# Mutations in an antibody Fv directed at an ATP-dependent DNA ligase family protein

The target was an ATP-dependent DNA ligase family profile domain-containing protein from Micrococcaceae, possibly a single domain of it.

Target sequence: MKWDGFRTVCLVGTGGVSLMSRQNKDLGRYFPDLVVAAAEQIPPGCVVDGEAVIWSGGRLDFDALQRRLVTSKAALPALVRELPASFVAFDVLAVAGHDTRMVPLSERRALLEELARDWSAPLTSPP

Starting Fv (heavy chain, HC, and light chain, LC, each numbered sequentially): VH: QVQLQESGPGLVAPSQSLSITCTVSGFSLTDRSVNWVRQPPGKGLEWLGMIRHDGETYYNSALKSRLSISKDNSKSQVFLKMNSLHTDDTARYYCARRKHFSMKYWGQGTTVTVSS VL: DIVLTQSPASLSASVGETVTITCRASGNIIKTLAWYQQKQGKSPQLLVYYISSLADGVPSRFSGSGSGTQYSLKINSLQPDDFGSYYCQHRSEGLTTFGGGTKLEIK

The predicted pose of the binder on its target:
Amino acid sequence: MKWDGFRTVCLVGTGGVSLMSRQNKDLGRYFPDLVVAAAEQIPPGCVVDGEAVIWSGGRLDFDALQRRLVTSKAALPALVRELPASFVAFDVLAVAGHDTRMVPLSERRALLEELARDWSAPLTSPP
Amino acid sequence: QVQLQESGPGLVAPSQSLSITCTVSGFSLTDRSVNWVRQPPGKGLEWLGMIRHDGETYYNSALKSRLSISKDNSKSQVFLKMNSLHTDDTARYYCARRKHFSMKYWGQGTTVTVSS
Amino acid sequence: DIVLTQSPASLSASVGETVTITCRASGNIIKTLAWYQQKQGKSPQLLVYYISSLADGVPSRFSGSGSGTQYSLKINSLQPDDFGSYYCQHRSEGLTTFGGGTKLEIK
């Protein structure tokens, strides 16, 4: 898959979850479904690189994803239920508070795969 | 609160099959995996296998020909079956749930004695 | 398959001493190494995960370290409550392996 989502860095800390865009904007208020899932399923001290996506009609739906950004606070819960988002993880940038960016890619992939082995929707990690 | 509890037969004859049930509460089996670990008397811990939320299973390679793990999500139960028992299979059997990379939540375990 | 060899198999030490337990892997492992404490008659308890991160409620006198094939658990200033068995654990590709254990006896 390519360019059908928002590239997003998920930072899980003791103070909560941040979903940071490429432009360093926090998307968390638009993706409460992803924030809740990350808080529950990703350990504090981890930073995970991936994409926020929405599936609709068996395809990635970028327009549905963009609707999140323009939907009112009052209407957002219904949109989340109708068109749930997913987070597709590609890399791990920190684990247990330790920066992993200097760790070889193969080792980072192995760490991500073990981290993700118990994940359930909306968190995923493709092979 | 996350809880796991094992129940098993206590005493089983050699060459027969062992069946143990792990009943869980405080989480859904559709959300989390469950692991099985055993400990022979006076010896160390041995991982047996696990079952994921989606039903995929992983087994200790040395034992996998004799092991089967299954579950019933609606009853919050995970089942361990082991065939062709030996006296060496005498152990305390635990179910456990991971948090992150490691098993944080453990049952009390149930003792199974394999003896004629 | 990775084998974890712990040493020593058993160890006696006095309250207040510092002890180190080692775990050697048969090949390089990823950073998923954990340590468990098991007191007699009880279920195992997680002490350390990701090599050096303490589980909730674990006193700072416990510390884990290591890389490659060599890993250690250090217990500073032993307390009476620290006796029992200790196990290292590694997980990769969905498979879990425990070390053989170290029995720590106080005094």

All structures and binding outcomes described here were predicted by computation, and none was measured.

## CDR-H1 and CDR-L3

HC R32→K replaced a CDR-H1 arginine that formed a salt bridge with target E40. The mutant looked like neither a better nor a worse predicted binder than the starting design, which was retained. The lysine only grazed target E40 and Q41, suggesting that the bridge contributed little.

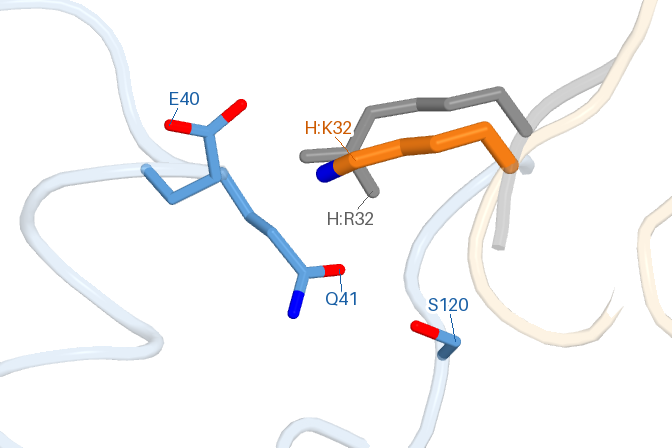
HC R32→K near target E40, Q41 and S120, with the old side chain in gray, the new one in orange and target residues in blue. Only one of the repeated predictions is pictured each time, with dashes for its possible hydrogen bonds; the description keeps to bonds found in a majority of the models.

LC S92→T altered a CDR-L3 serine in marginal contact with target E114. It had a neutral influence on predicted binding and was not kept. Threonine made equally little contact, and HC F101 stopped packing against E114 without evident cost.

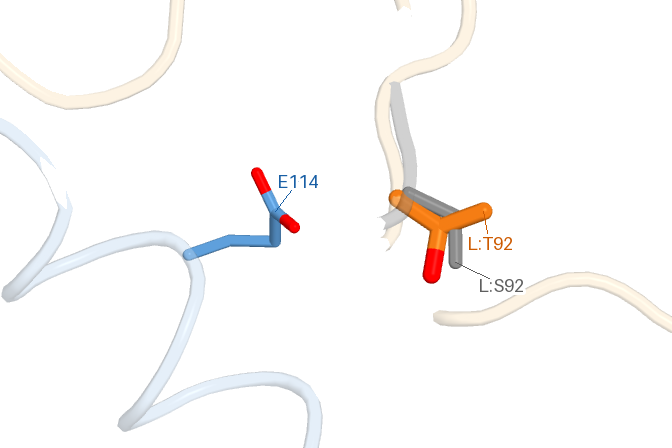
LC S92→T beside target E114.

LC S92→Y placed an aromatic ring at the same position beside target E114. Predicted affinity held steady, and the starting design remained in place. The tyrosine also just brushed E114, so its extra bulk apparently found no useful surface.

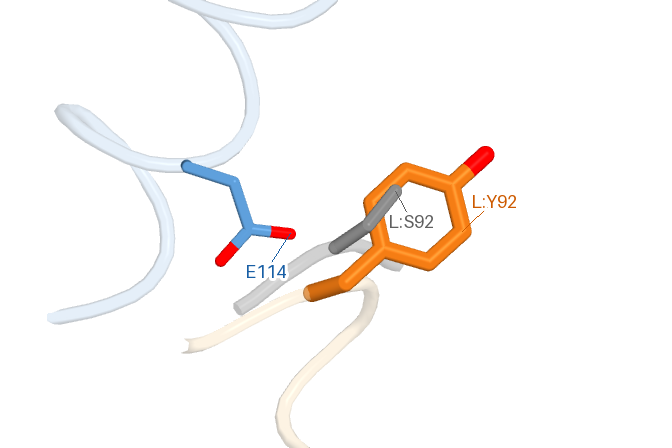
LC S92→Y beside target E114.

## CDR-H2, CDR-L2 and neighboring positions

HC R52→D + LC Y50→W changed a CDR-H2 arginine hydrogen-bonded to the backbone of target R117 and a CDR-L2 tyrosine resting on target V95, A96 and H98. The mutant looked like a far worse predicted binder and was discarded. It could not be placed reliably on the target. Loss of the hydrogen bond or a poor fit of the larger ring could have been responsible, but the effects were not separable.

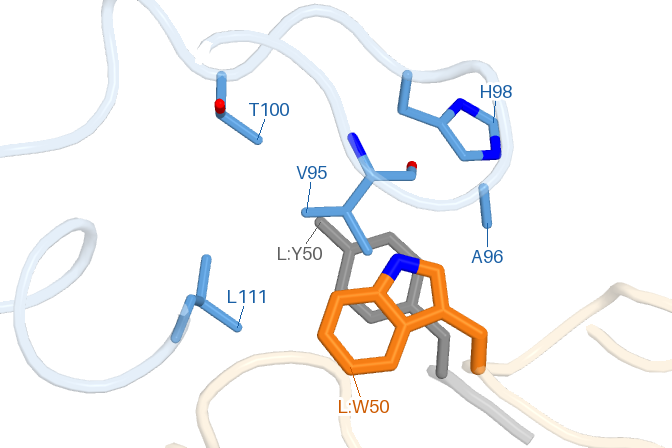
LC Y50→W with target V95, A96, H98, T100 and L111.

LC Y50→E exchanged the ring lying against target V95, A96 and H98 for a carboxylate. It strongly disfavored binding in the prediction and was rejected. No dependable bound structure emerged, plausibly because a charged side chain was a poor substitute for an aromatic face on this largely nonpolar patch.

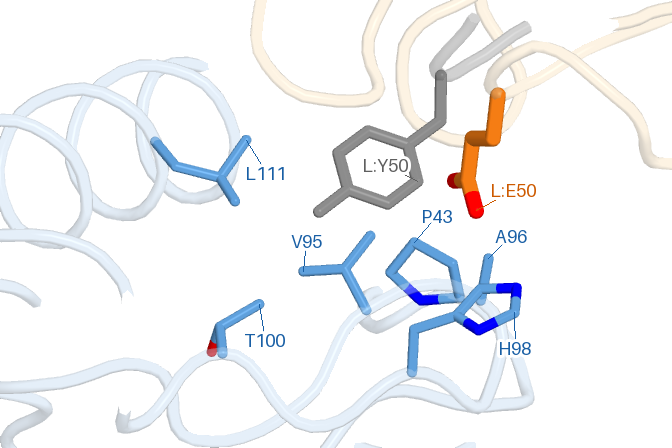
LC Y50→E with target P43, V95, A96, H98, T100 and L111.

LC Y49→L + LC S92→R combined changes to a framework tyrosine that skimmed target A96 and the serine near target E114. Predicted affinity was essentially unchanged, and neither mutation was carried forward. LC L49 made no persistent contact, while LC R92 lightly touched target A110 and E114. Packing was gained at target I42, P43 and L111 but lost between HC F101 and V95 and between LC Y50 and H98, and these shifts may have canceled out.

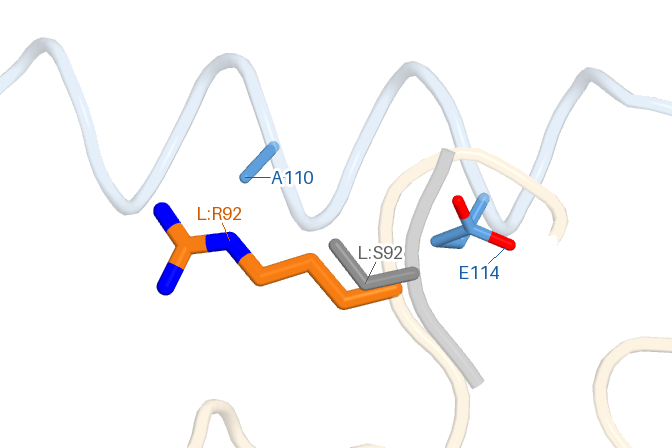
LC S92→R with target A110 and E114.

LC S52→D modified a CDR-L2 serine that scarcely reached target H98. The mutant looked like a better predicted binder than the starting design and became the best design so far. The aspartate formed a hydrogen bond with H98, and LC Y50 gained packing against target L111. The carboxylate probably gave the imidazole a polar partner while leaving the adjacent aromatic contacts intact.

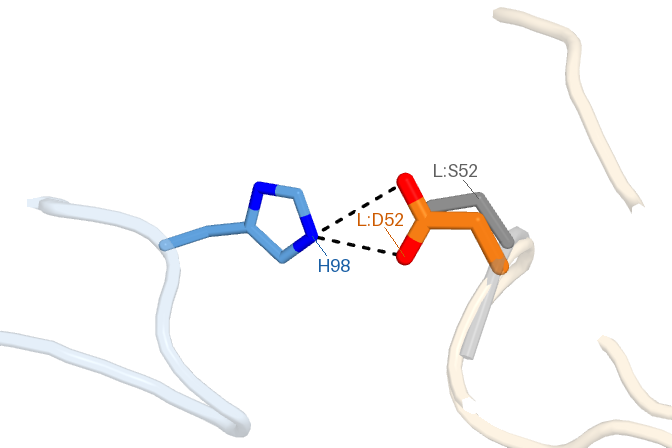
LC S52→D beside target H98.

## CDR-H1 and CDR-H3

HC S33→H enlarged a CDR-H1 residue that was hydrogen-bonded to target D118. It disfavored predicted binding relative to the best design so far and was dropped. The histidine lay against target R117 and bonded to its backbone, but HC M50 lost its packing on R117 and HC H53 lost a hydrogen bond to the backbone of target W119. The ring may have gained its contacts at the expense of its neighbors.

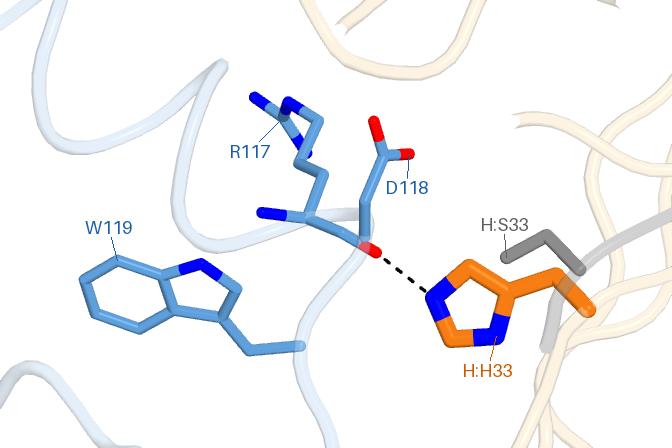
HC S33→H with target R117, D118 and W119.

HC F101→R replaced the CDR-H3 phenylalanine nestled among target P43, V95, E114 and L115. Predicted affinity declined sharply, and the mutation was not adopted. The complex could not be modeled with confidence. Despite the nearby glutamate, this site was mostly hydrophobic and probably ill suited to a guanidinium group.

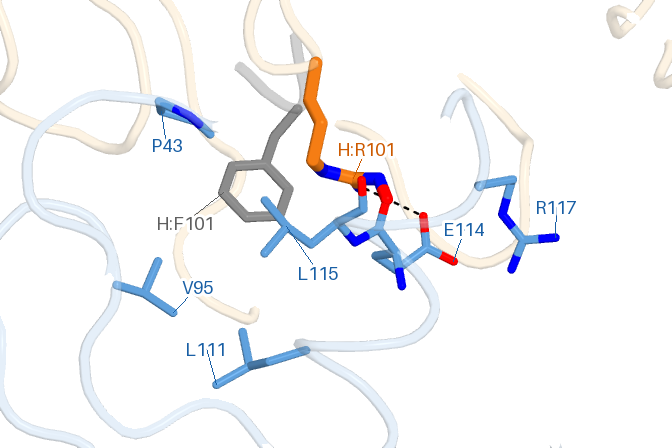
HC F101→R with target P43, V95, L111, E114, L115 and R117.

## CDR-L3 and CDR-L1

LC S92→R was introduced alone into the design carrying LC D52, at the serine bordering target E114. The mutant looked like a better predicted binder and became the best design so far. The arginine only grazed target A110 and E114, so direct contacts did not explain the gain, although attraction to this acidic stretch of helix may have helped. The earlier neutral result could have reflected either the accompanying LC Y49→L or the absence of LC D52.

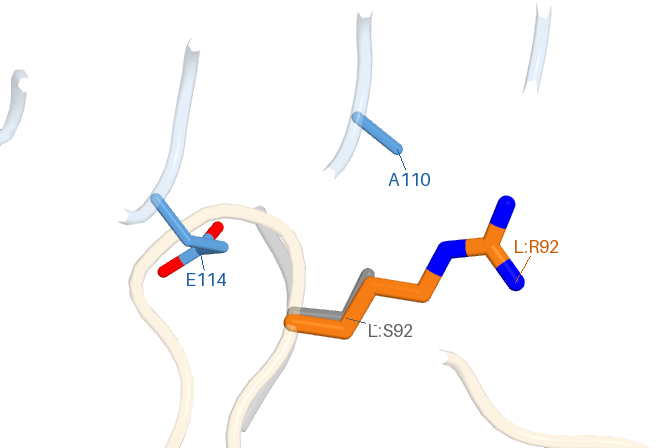
LC S92→R with target A110 and E114.

LC I30→L + LC G94→Y altered a CDR-L1 isoleucine lying against target A110 and L111 and a CDR-L3 glycine whose backbone was hydrogen-bonded to target E114. Together they favored predicted binding, and both entered the best design so far. LC L30 retained the A110 contact, LC Y94 and LC E93 packed against target R117, and LC R92 settled onto E114. HC R32 traded its salt bridge with target E40 for a hydrogen bond to target S120, while HC S33 lost its bond to target D118 and HC M50 its contact with R117. Closer packing of CDR-L3 on the helix may have outweighed these losses, but neither mutation could be credited individually.

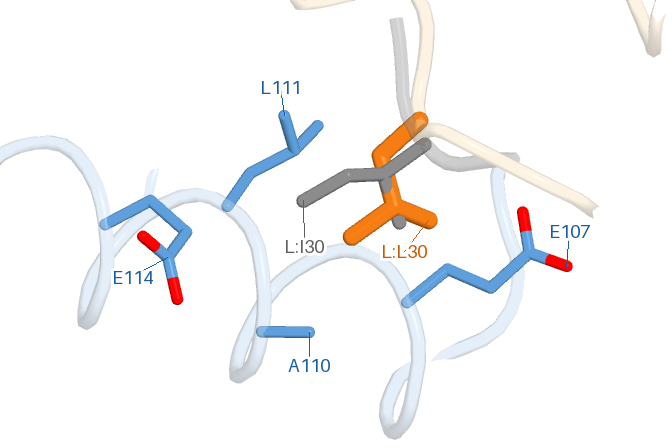
LC I30→L with target E107, A110, L111 and E114.

## CDR-H3 and CDR-L3

HC H100→Y changed the CDR-H3 histidine that lay along target Q41, I42 and P43. Predicted affinity declined, and the histidine was retained. Tyrosine kept these contacts and extended to target P44, but LC R91 lost its hydrogen bond to the backbone of target E114. The larger ring may have shifted the Fv enough to disturb that distant bond.

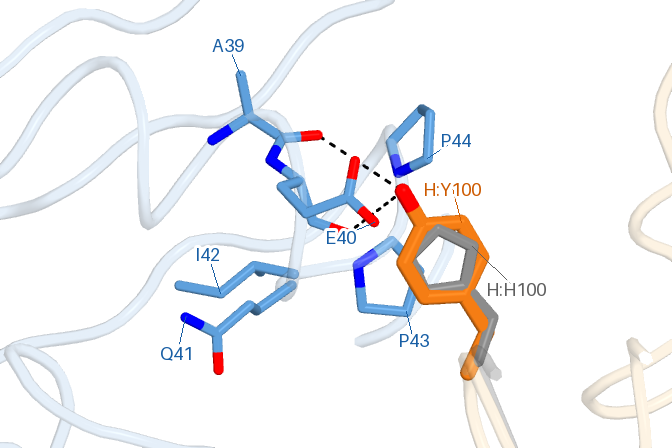
HC H100→Y with target A39, E40, Q41, I42, P43 and P44.

LC E93→G removed a side chain that packed against target R117, at a position whose backbone bonded to target E114. The mutant looked like a worse predicted binder than the best design so far and was set aside. Glycine preserved the backbone bond but not the packing. LC R92 no longer packed against E114, and LC R91 lost its bond to the E114 backbone and sat near the like-charged R117. The glutamate may therefore have both steadied the loop and offset the clustered positive charges.

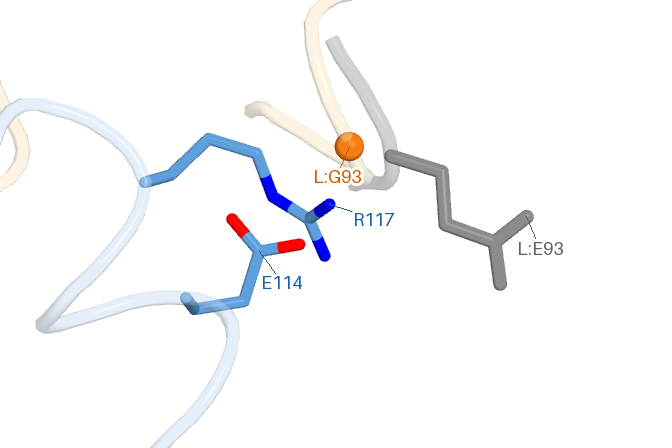
LC E93→G with target E114 and R117.

LC R92→N + LC E93→D shortened the arginine resting on target E114 and the glutamate contacting target E114 and R117. The pair strongly disfavored predicted binding and was not kept. LC D93 formed a salt bridge with R117, but its backbone bond to E114 was gone, and LC N92 hardly reached E114. LC R91 again lost its bond to the E114 backbone and approached R117. The new bridge apparently could not compensate, though the share of each mutation was unresolved.

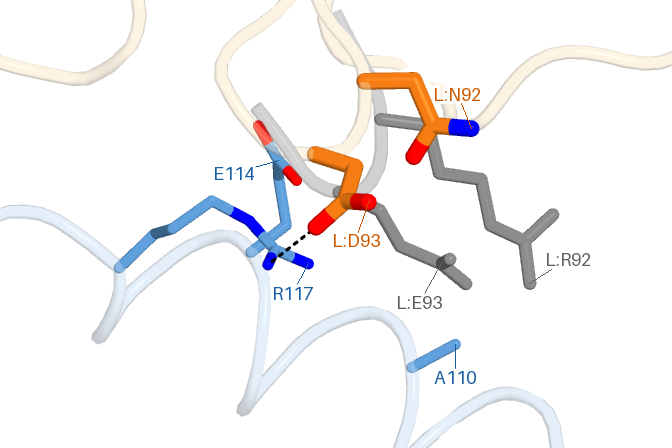
LC R92→N + LC E93→D with target A110, E114 and R117.

HC F101→R was applied to the design with the updated light chain, in which the phenylalanine still contacted target P43, V95, E114 and L115. Predicted affinity fell steeply, and the best design so far was unchanged. Once more no reliable complex was obtained, suggesting that the light-chain gains could not replace this hydrophobic contact.

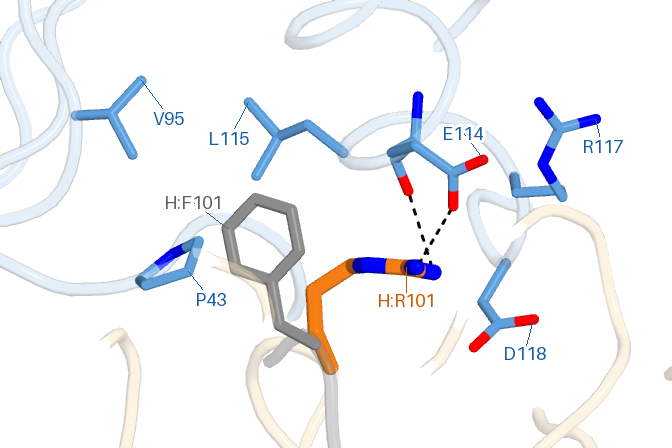
HC F101→R with target P43, V95, E114, L115, R117 and D118.

LC R92→Y replaced the arginine packed against target E114. The mutant looked like a far worse predicted binder and was rejected. Tyrosine made only glancing contact with E114, and LC R91 lost its bond to the E114 backbone and lay close to target R117. HC S33 regained its bond to target D118 and LC L30 reached E114, evidently without making up the loss. Tyrosine had been neutral in place of the original serine, so the decline probably reflected removal of an arginine on which the remodeled loop relied.

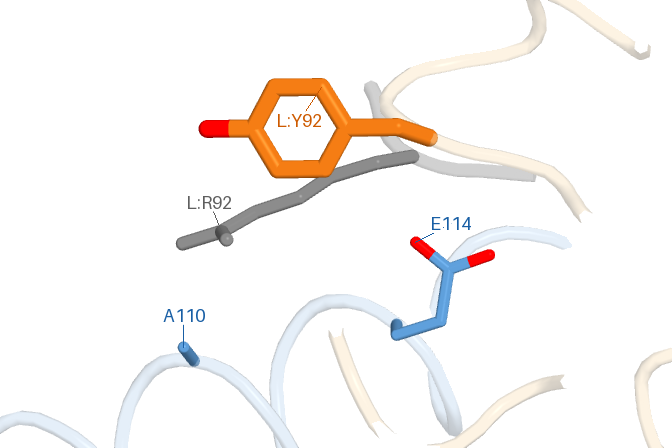
LC R92→Y with target A110 and E114.

## The resulting interface

The best design overall carried LC I30→L + LC S52→D + LC S92→R + LC G94→Y with an unchanged heavy chain. It was predicted to bind far better than the starting design, and its interface was modeled with confidence.

Final Fv sequence: VH: QVQLQESGPGLVAPSQSLSITCTVSGFSLTDRSVNWVRQPPGKGLEWLGMIRHDGETYYNSALKSRLSISKDNSKSQVFLKMNSLHTDDTARYYCARRKHFSMKYWGQGTTVTVSS VL: DIVLTQSPASLSASVGETVTITCRASGNILKTLAWYQQKQGKSPQLLVYYIDSLADGVPSRFSGSGSGTQYSLKINSLQPDDFGSYYCQHRREYLTTFGGGTKLEIK

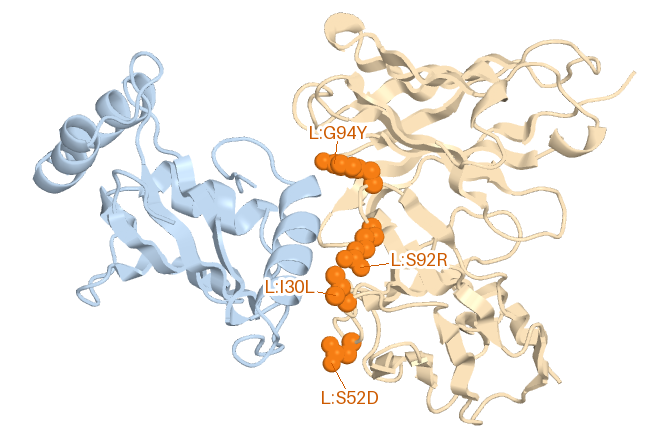
The whole final complex, with the target in pale blue, the binder in pale orange and side chains differing from the start as orange spheres.

The predictions favored aromatic residues on the target's nonpolar surface: HC F101 among P43, V95 and L115, and LC Y50 across V95, A96, H98 and L111. Beside these, they favored an aspartate at LC 52 to bond with target H98, and histidine over tyrosine at HC 100.

Along the target helix bearing E114, R117 and D118, they favored arginine at LC 92, glutamate at LC 93 and, as a pair, LC L30 and LC Y94. HC R98 and LC R91, neither of which was varied, formed salt bridges with target D118. Loss of the bond from LC R91 to the target E114 backbone repeatedly accompanied weaker predicted binding, whereas the salt bridge to target E40 appeared dispensable.

The predictions argued against charged residues at HC 101 or LC 50, larger rings at HC 33 or HC 100, and shortening of the charged CDR-L3 side chains. An added contact was of little predicted value when it came at the cost of existing ones.